The target is OLC1v1000770C1, a protein from the plant Oldenlandia corymbosa var. corymbosa; the sequence shown may be a single domain of it. The site combines helical surface with neighbouring strands and loops, and the binder is a nanobody.

Target sequence: MQLFVPVLANDHYYLYVFNMLDGRVEVLDNMDTAIKHNIPFVAKYGETYNFLVEPFARYANSQRAIVAYARLRKLKEPKIIDLPWSNSENKTDCAVYMMCHMKTYKAGVDGYNCGIPPIGRTTRQKDAHQNKLDKLRIKYLT

Starting nanobody: QVQLQESGGGLVQAGGSLRLSCAASGNIVSRYGMGWYRQAPGKEREFVAAINTSGTTYYADSVKGRFTISRDNAKNTVYLQMNSLKPEDTAVYYCASLYNDYWGQGTQVTVSS

Structure prediction before any mutation:
């Protein structure tokens, strides 16, 4: 069972995913600056994880999810998922990316593909990326 | 367009001090938080210090107690006060926003023994 926690911080939406079977926590963020520039997790994301992890550990304990409880109590830092469509060029559509991640992400599956093509370097590739975002934006507004 | 401009680098003797400044266009210091990074020749860029939007500060272990990050939101400026400088602090220092890919061009700091 996966629990999704959307976060809005500093005008930016991103996603925490708590895997309650395995006691793992992952971050999905379309803005790739932490991976791209080796920014320490706590410097970019602050103390948010430390406030989230305790209530989720207590929830795991209340559901008798013993493995998840034990692992969440030890886990100091989430894993940032390196998303093929992540980039630092699009600074305005973070909510659209986050909603797509929430609807499509399954932890532990190799080759996660949300349907957004990588932004790439060519005009054609950038247009394909943006066209998909535009379609998703319309889809999510209605 | 957001622009970041570092200043205050230079040559200093070991044990000395420097103060770096990062002037930002727009109001990004208060909106996005800011960090200082450094890159020595032949090494990867490394985190030095950050100040988030609430004013909480973070430091790399190698600079704790010697460096202080601060900000002036009215001037849209971030500072790095560097004390007790060591030759291993020699690097190009960059300011950057924490949540998006806005970077300065860097300022050279050279610490001689």
């Amino acid at each position: 069972m996966q629990l999704f926690v959307p976060v809005l911080a500093n005008d930016h939406y991103y996603l925490y995913v708590f895997n309650m079977l395995d006691g793992r926590v992952e971050v999905l963020d379309n803005m790739d600056t932490a991976i791209k520039h080796n920014i320490p997790f706590v410097a970019k994301y602050g103390e948010t994880y430390n406030f989230l992890v305790e209530p989720f550990a207590r929830y795991a304990n209340s559901q008798r999810a013993i493995v998840a409880y034990a692992r969440l109590r030890k886990l100091k830092e989430p894993k940032i998922i390196d998303l093929p469509w992540s980039n630092s060029e699009n600074k305005t559509d973070c909510a659209v990316y986050m909603m797509c991640h929430m609807k499509t992400y399954k932890a532990g599956v190799d080759g996660y593909n949300c349907g957004i093509p990588p932004i790439g370097r060519t005009t054609r590739q950038k247009d394909a990326h943006q066209n998909k975002l535009d379609k998703l934006r319309i889809k999510y507004l209605t | 367009q957001v622009q970041l401009q570092e200043s205050g680098g230079g040559l200093v003797q070991a044990g000395g001090s420097l103060r770096l400044s990062c002037a930002a266009s727009g109001n990004i210091v208060s909106r996005y938080g800011m960090g200082w990074y450094r890159q020595a020749p032949g090494k990867e860029r490394e985190f030095v210090a950050a100040i988030n939007t609430s004013g909480t500060t973070y430091y790399a272990d190698s600079v704790k107690g010697r460096f202080t990050i601060s900000r002036d939101n009215a001037k849209n400026t971030v500072y790095l006060q560097m004390n007790s400088l060591k030759p291993e602090d020699t690097a190009v220092y960059y300011c950057a926003s924490l949540y998006n890919d806005y970077w300065g061009q860097g300022t050279q700091v050279t610490v001689s023994s």

Numbering is sequential along each chain, not by an antibody scheme. All structures and binding outcomes here are computer predictions, not measurements. Each mutant is made from and compared with the incumbent, the best design so far.

## Mutant 1

Problem: What do p.Asn100Ala and p.Asp101Arg do in CDR3? Asn100 grazes target Met31, Thr33 and Lys91. Asp101 packs against target Thr33 and Ser88, hydrogen-bonds to His37 and Ser88, and forms a salt bridge with Lys36.

Solution: Predicted affinity is far lower, and no reliable pose emerges. Reversing a charge beside target lysines may cause repulsion, though either replacement could contribute.

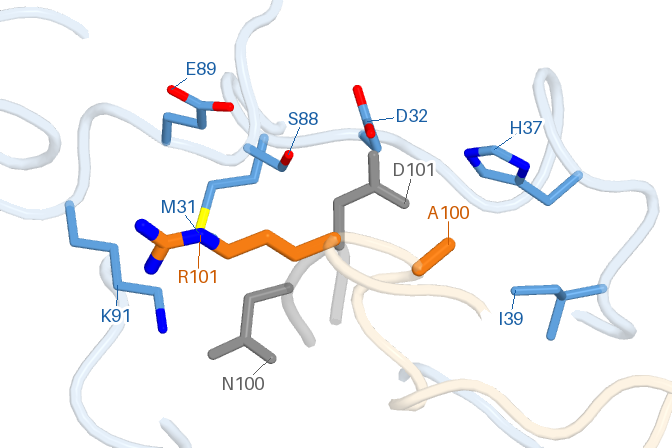
Binder p.Asp101Arg and p.Asn100Ala near target His37, Ser88 and Lys91, with old side chains gray, new ones orange and target residues blue. Here and below, any dashes link polar atoms that lie close in one sampled model; the discussion ignores those that don't recur across predictions.

## Mutant 2

Problem: How do p.Ala50Ile in CDR2 and p.Leu98Asp in CDR3 fare? Ala50 brushes target Ala43, while Leu98 lightly touches target Thr33, Ile39, Ala43 and Lys44.

Solution: The pair lowers predicted affinity and leaves the pose uncertain. Isoleucine may crowd the interface, or aspartate may suit the partly nonpolar surface poorly.

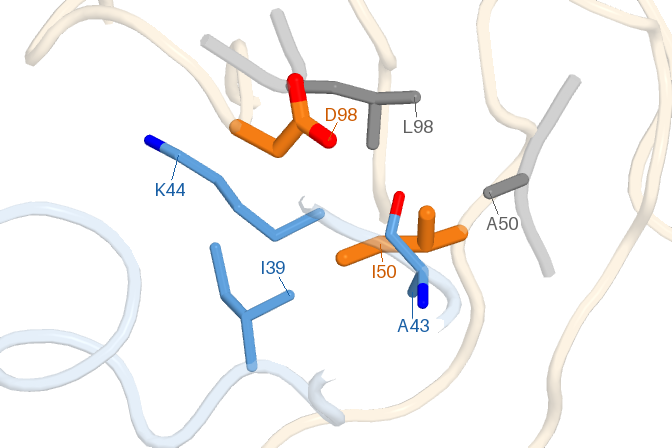
Binder p.Leu98Asp and p.Ala50Ile beside target Ile39, Ala43 and Lys44.

## Mutant 3

Problem: What follows from p.Tyr32Arg in CDR1 with p.Tyr102Ser in CDR3? Tyr32 just reaches target Asn10 and Asp11, and Tyr102 rests on target Lys91.

Solution: Predicted affinity drops steeply, without a dependable pose. Both aromatic rings go at once, so lost packing at either position could be responsible.

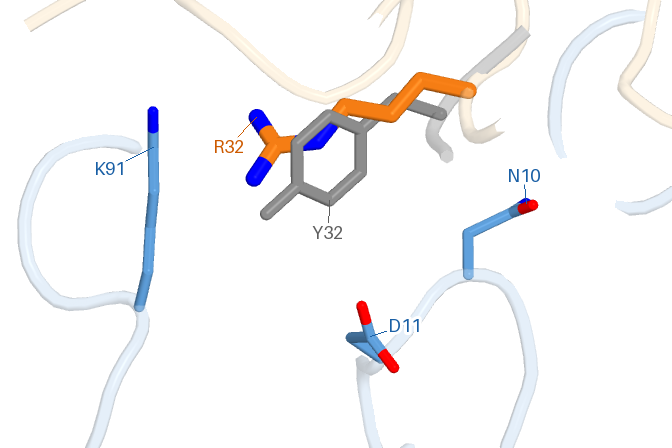
Binder p.Tyr32Arg with target Asn10, Asp11 and Lys91.

## Mutant 4

Problem: Does p.Asn52His matter in CDR2, where Asn52 makes no lasting contact with the target?

Solution: Predicted affinity is higher, and this mutant becomes the incumbent. His52 packs against target Gly46, probably because its ring spans a gap that asparagine leaves open. Binder Tyr32 also settles against target Asn10, and framework Tyr37 against target His37.

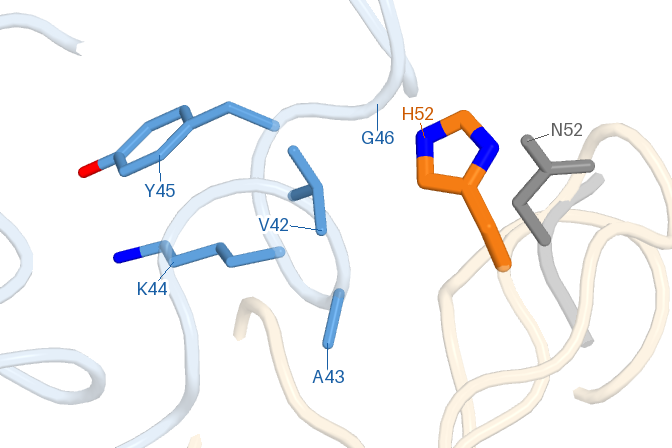
Binder p.Asn52His beside target Val42 through Gly46.

## Mutant 5

Problem: What about p.Arg31Ser in CDR1 with p.Asn100Phe? Arg31 forms a salt bridge with target Asp11 and a backbone hydrogen bond to Asn10. Asn100 packs on target Lys91 and bonds to it through its backbone.

Solution: Predicted affinity is about the same, so the incumbent stays. Ser31 keeps only the backbone bond, and Phe100 packs on target Met31 and Lys91. Added packing may offset the lost salt bridge, or neither may matter much.

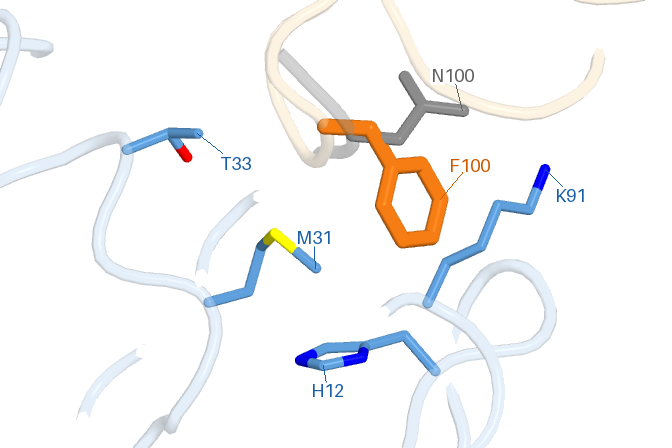
Binder p.Asn100Phe near target Met31, Thr33 and Lys91.

## Mutant 6

Problem: What is the effect of p.Tyr32Phe, given that Tyr32 lies against target Asn10?

Solution: The incumbent remains, as predicted affinity is essentially unchanged. Phe32 makes the same contact, suggesting that the hydroxyl is dispensable here.

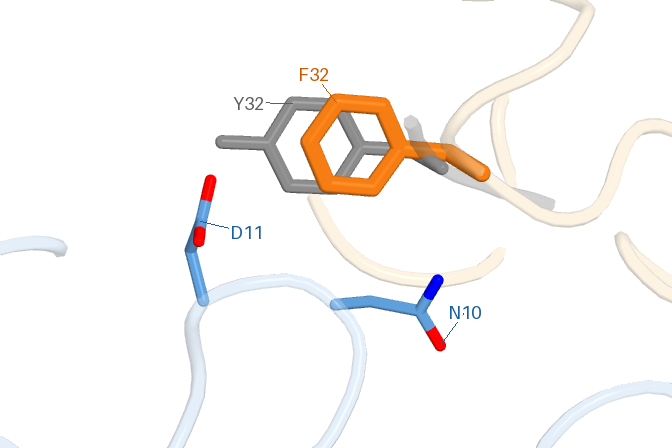
Binder p.Tyr32Phe beside target Asn10 and Asp11.

## Mutant 7

Problem: What does p.Leu98Asp do alone? In the incumbent, Leu98 packs against target Ile39, and its backbone hydrogen-bonds to target Thr33.

Solution: Predicted affinity is much lower, and the pose is unreliable. Aspartate's short side chain probably holds its charge against the nonpolar patch, with too little hydrocarbon to pack there.

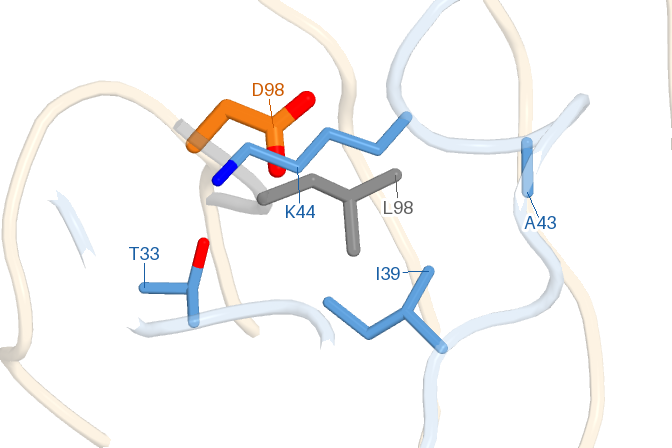
Binder p.Leu98Asp, overlaid on the incumbent's pose, near target Thr33, Ile39, Ala43 and Lys44.

## Mutant 8

Problem: How do p.His52Leu and p.Asn100Ala combine? His52 sits against target Gly46, and Asn100 meets target Lys91 through packing and a backbone hydrogen bond.

Solution: A large fall in predicted affinity leaves no trustworthy pose. Leucine lacks histidine's flat, polar ring and alanine offers little packing, but their effects cannot be separated.

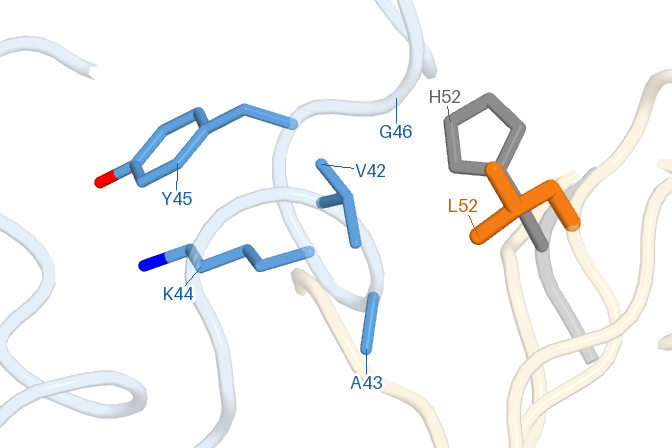
Binder p.His52Leu beside target Val42 through Gly46.

## Mutant 9

Problem: What happens with p.Arg31Gln and p.Asp101His? Arg31 pairs with target Asp11, and Asp101 with target Lys36, while also hydrogen-bonding to His37 and Ser88.

Solution: Predicted affinity is far lower, with no convincing pose. Giving up both salt bridges together is a plausible cause.

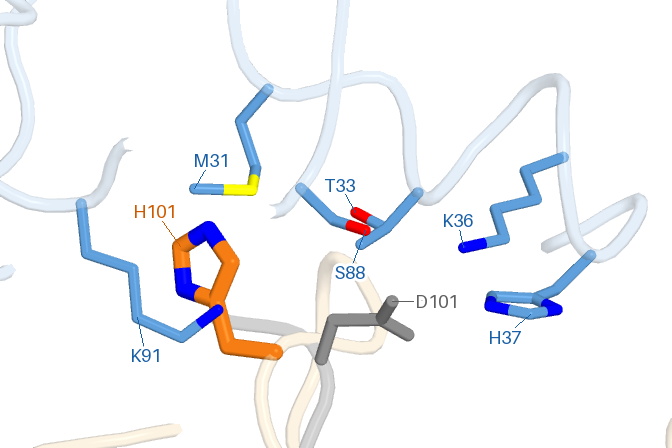
Binder p.Asp101His, overlaid on the incumbent's pose, near target Lys36, His37, Ser88 and Lys91.

## Mutant 10

Problem: How do p.Arg31His and p.Asp101Thr fare at the same positions, where the old residues pair with target Asp11 and Lys36 respectively?

Solution: Again predicted affinity falls sharply and the pose is unresolved. Threonine can hydrogen-bond but has no charge to offer a lysine. Since serine is tolerated at binder position 31 in mutant 5, suspicion leans toward position 101.

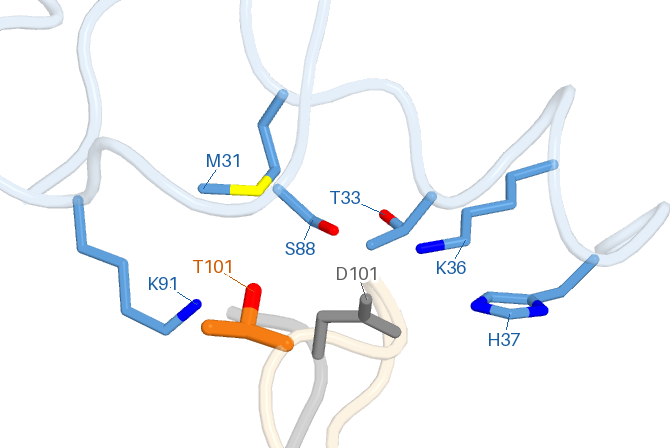
Binder p.Asp101Thr, overlaid on the incumbent's pose, near target Lys36, His37, Ser88 and Lys91.

## Mutant 11

Problem: What does p.Asp101His do by itself to the links from Asp101 to target Thr33, Lys36, His37 and Ser88?

Solution: Predicted affinity is lower. His101 packs on target Met31, Thr33 and Ser88 and makes a backbone bond to Lys91, but the salt bridge and the bonds to His37 and Ser88 disappear. Binder Leu98 also leaves target Ile39. Packing seems a poor substitute for the carboxylate.

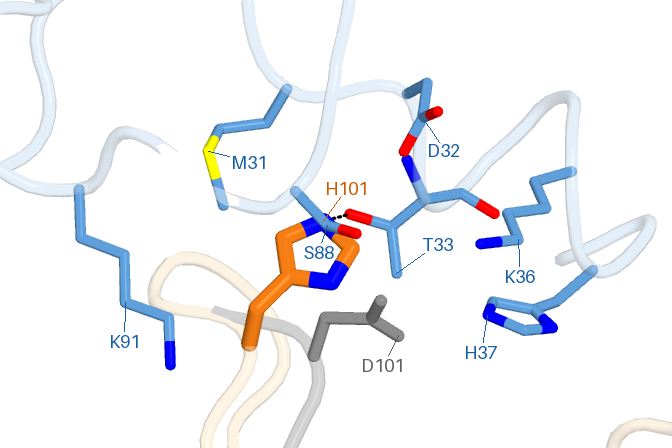
Binder p.Asp101His among target Met31, Thr33, Lys36, His37, Ser88 and Lys91.

## Mutant 12

Problem: What comes of p.Arg31Lys with p.Leu98Glu? Arg31 engages target Asn10 and Asp11, and Leu98 contacts target Thr33 and Ile39.

Solution: Predicted affinity holds about level, and neither replacement is kept. Lys31 preserves the salt bridge, though not the backbone bond, and Glu98 retains leucine's contacts. Being longer than aspartate, glutamate may pack with its hydrocarbon stem while holding its charge clear.

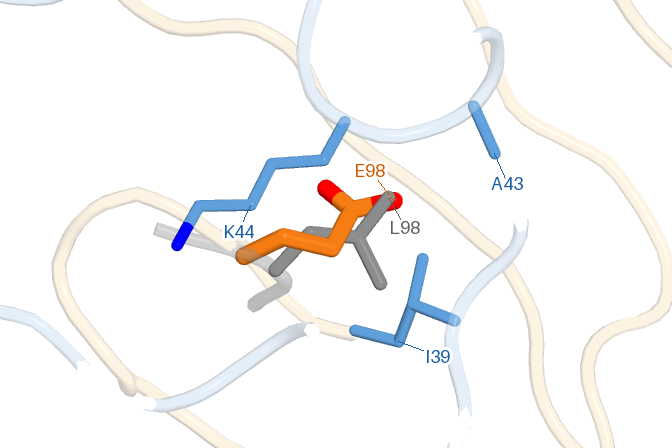
Binder p.Leu98Glu beside target Ile39, Ala43 and Lys44.

## Mutant 13

Problem: How do p.Leu98Val and p.Tyr99Phe affect CDR3? Leu98 contacts target Thr33 and Ile39. Tyr99 packs on target Asn10, His12 and Lys44, hydrogen-bonding to Asn10 and the Lys44 backbone.

Solution: Together they give higher predicted affinity, making a new incumbent. Val98 keeps leucine's contacts and adds target Lys44. Phe99 gives up the hydrogen bonds but extends its packing to target Ala9, Tyr14 and Tyr45. The ring may seat better without its hydroxyl, although the credit cannot be divided between the replacements.

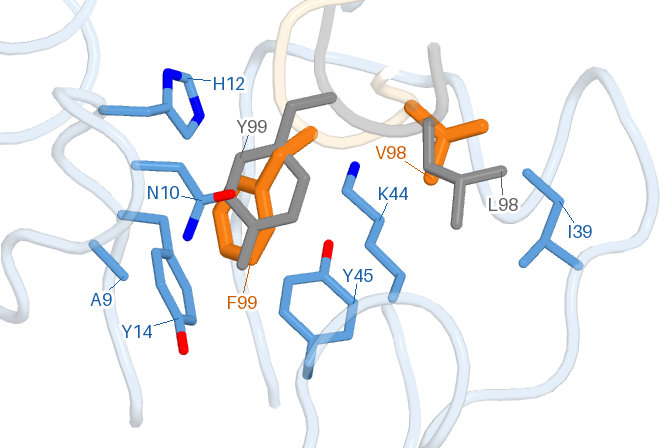
Binder p.Tyr99Phe and p.Leu98Val among target Ala9, Asn10, His12, Tyr14, Ile39, Lys44 and Tyr45.

## Mutant 14

Problem: What results from p.Tyr58Arg in CDR2 with p.Tyr102Leu? Tyr58 packs on target Val42 and Gly46 and hydrogen-bonds to Glu47, while Tyr102 leans on target Lys91.

Solution: Much lower predicted affinity comes with no credible pose. Arginine could in principle pair with target Glu47, but losing either flat ring may outweigh that.

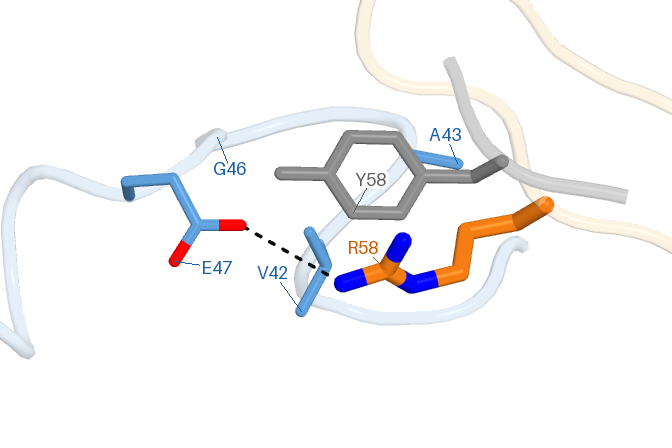
Binder p.Tyr58Arg near target Val42, Ala43, Gly46 and Glu47.

## Mutant 15

Problem: What does p.Phe99Val do, where Phe99 nestles among target Ala9, Asn10, His12, Tyr14, Lys44 and Tyr45?

Solution: This replacement lowers predicted affinity. Val99 gains a backbone bond to target Thr33 but packs only on Asn10 and His12. Valine is probably too small for a pocket that accommodates an aromatic ring.

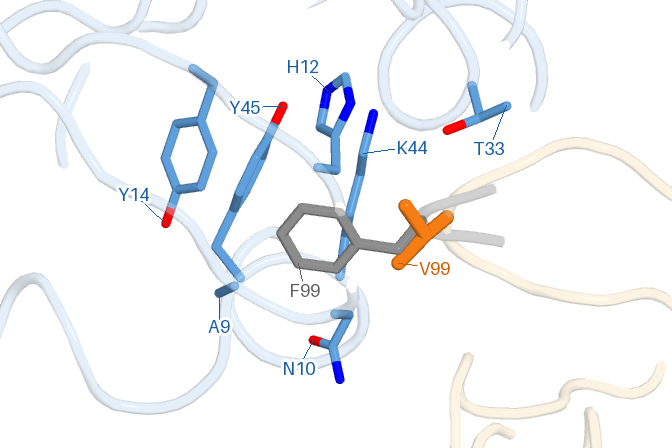
Binder p.Phe99Val among target Ala9, Asn10, His12, Tyr14, Lys44 and Tyr45.

## Mutant 16

Problem: How do p.Tyr32Phe and p.Gly33Asn act in CDR1? Tyr32 now packs on target Asn10 and Asp11 and hydrogen-bonds to Asp11. Gly33 bonds through its backbone to target Asn10.

Solution: Predicted affinity is higher, and both replacements are kept. Phe32 retains the packing without the hydrogen bond. Asn33 keeps the backbone bond, packs on target Asn10 and hydrogen-bonds to the target's Lys44 backbone. This bridge may explain the gain, since p.Tyr32Phe alone is neutral in mutant 6, albeit on an earlier incumbent.

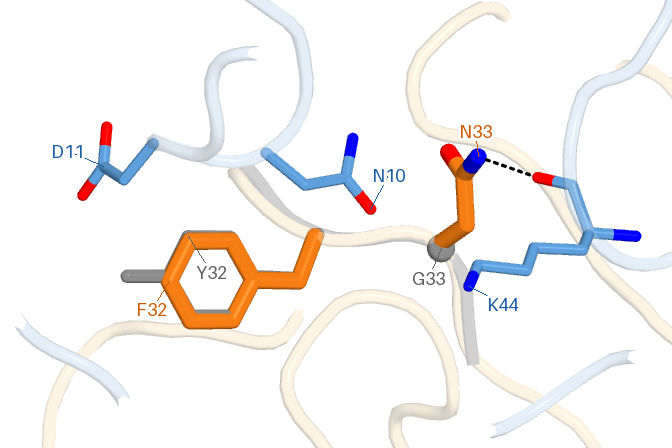
Binder p.Tyr32Phe and p.Gly33Asn beside target Asn10, Asp11 and Lys44.

## The resulting design

Mutant 16 is the best overall, carrying p.Tyr32Phe, p.Gly33Asn, p.Asn52His, p.Leu98Val and p.Tyr99Phe. Its predicted affinity is far higher than that of the starting nanobody, and its interface is modelled with confidence.

Final nanobody: QVQLQESGGGLVQAGGSLRLSCAASGNIVSRFNMGWYRQAPGKEREFVAAIHTSGTTYYADSVKGRFTISRDNAKNTVYLQMNSLKPEDTAVYYCASVFNDYWGQGTQVTVSS

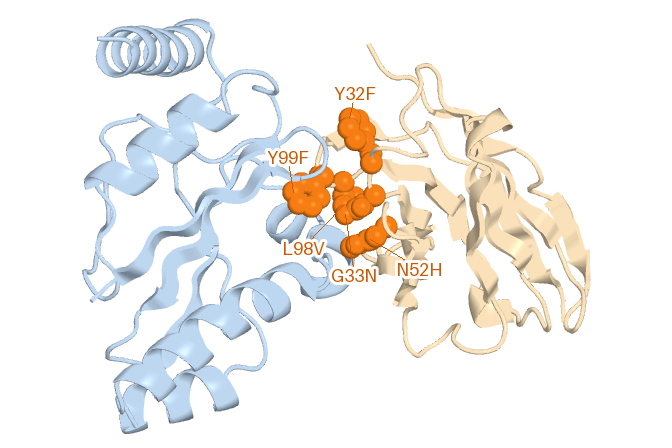
The whole final complex, with the target pale blue, the binder pale orange and side chains that differ from the start as orange spheres.

## What this target wants

In CDR3, the predictions favor an aromatic ring at 99, filling the pocket between target Asn10 and Tyr45, and a side chain at 98 that can pack on target Ile39. They favor aspartate at 101, which finally pairs with target Lys91 in place of Lys36 and hydrogen-bonds to Ser88.

In CDR1, they favor a ring at 32 and asparagine at 33, both against target Asn10, while position 31 is more forgiving. In CDR2, they favor histidine at 52, which ends up bonded to the target's Ala43 backbone. Framework Tyr37, Phe47 and Trp103 supply untested aromatic packing on target His37, Ile39, Pro40 and Ala43.

The predictions argue against aspartate at binder position 98, valine at 99 and histidine at 101. Other replacements of Asp101, alanine at 100 and loss of Tyr58 or Tyr102 also look risky, though these are seen only alongside a second replacement.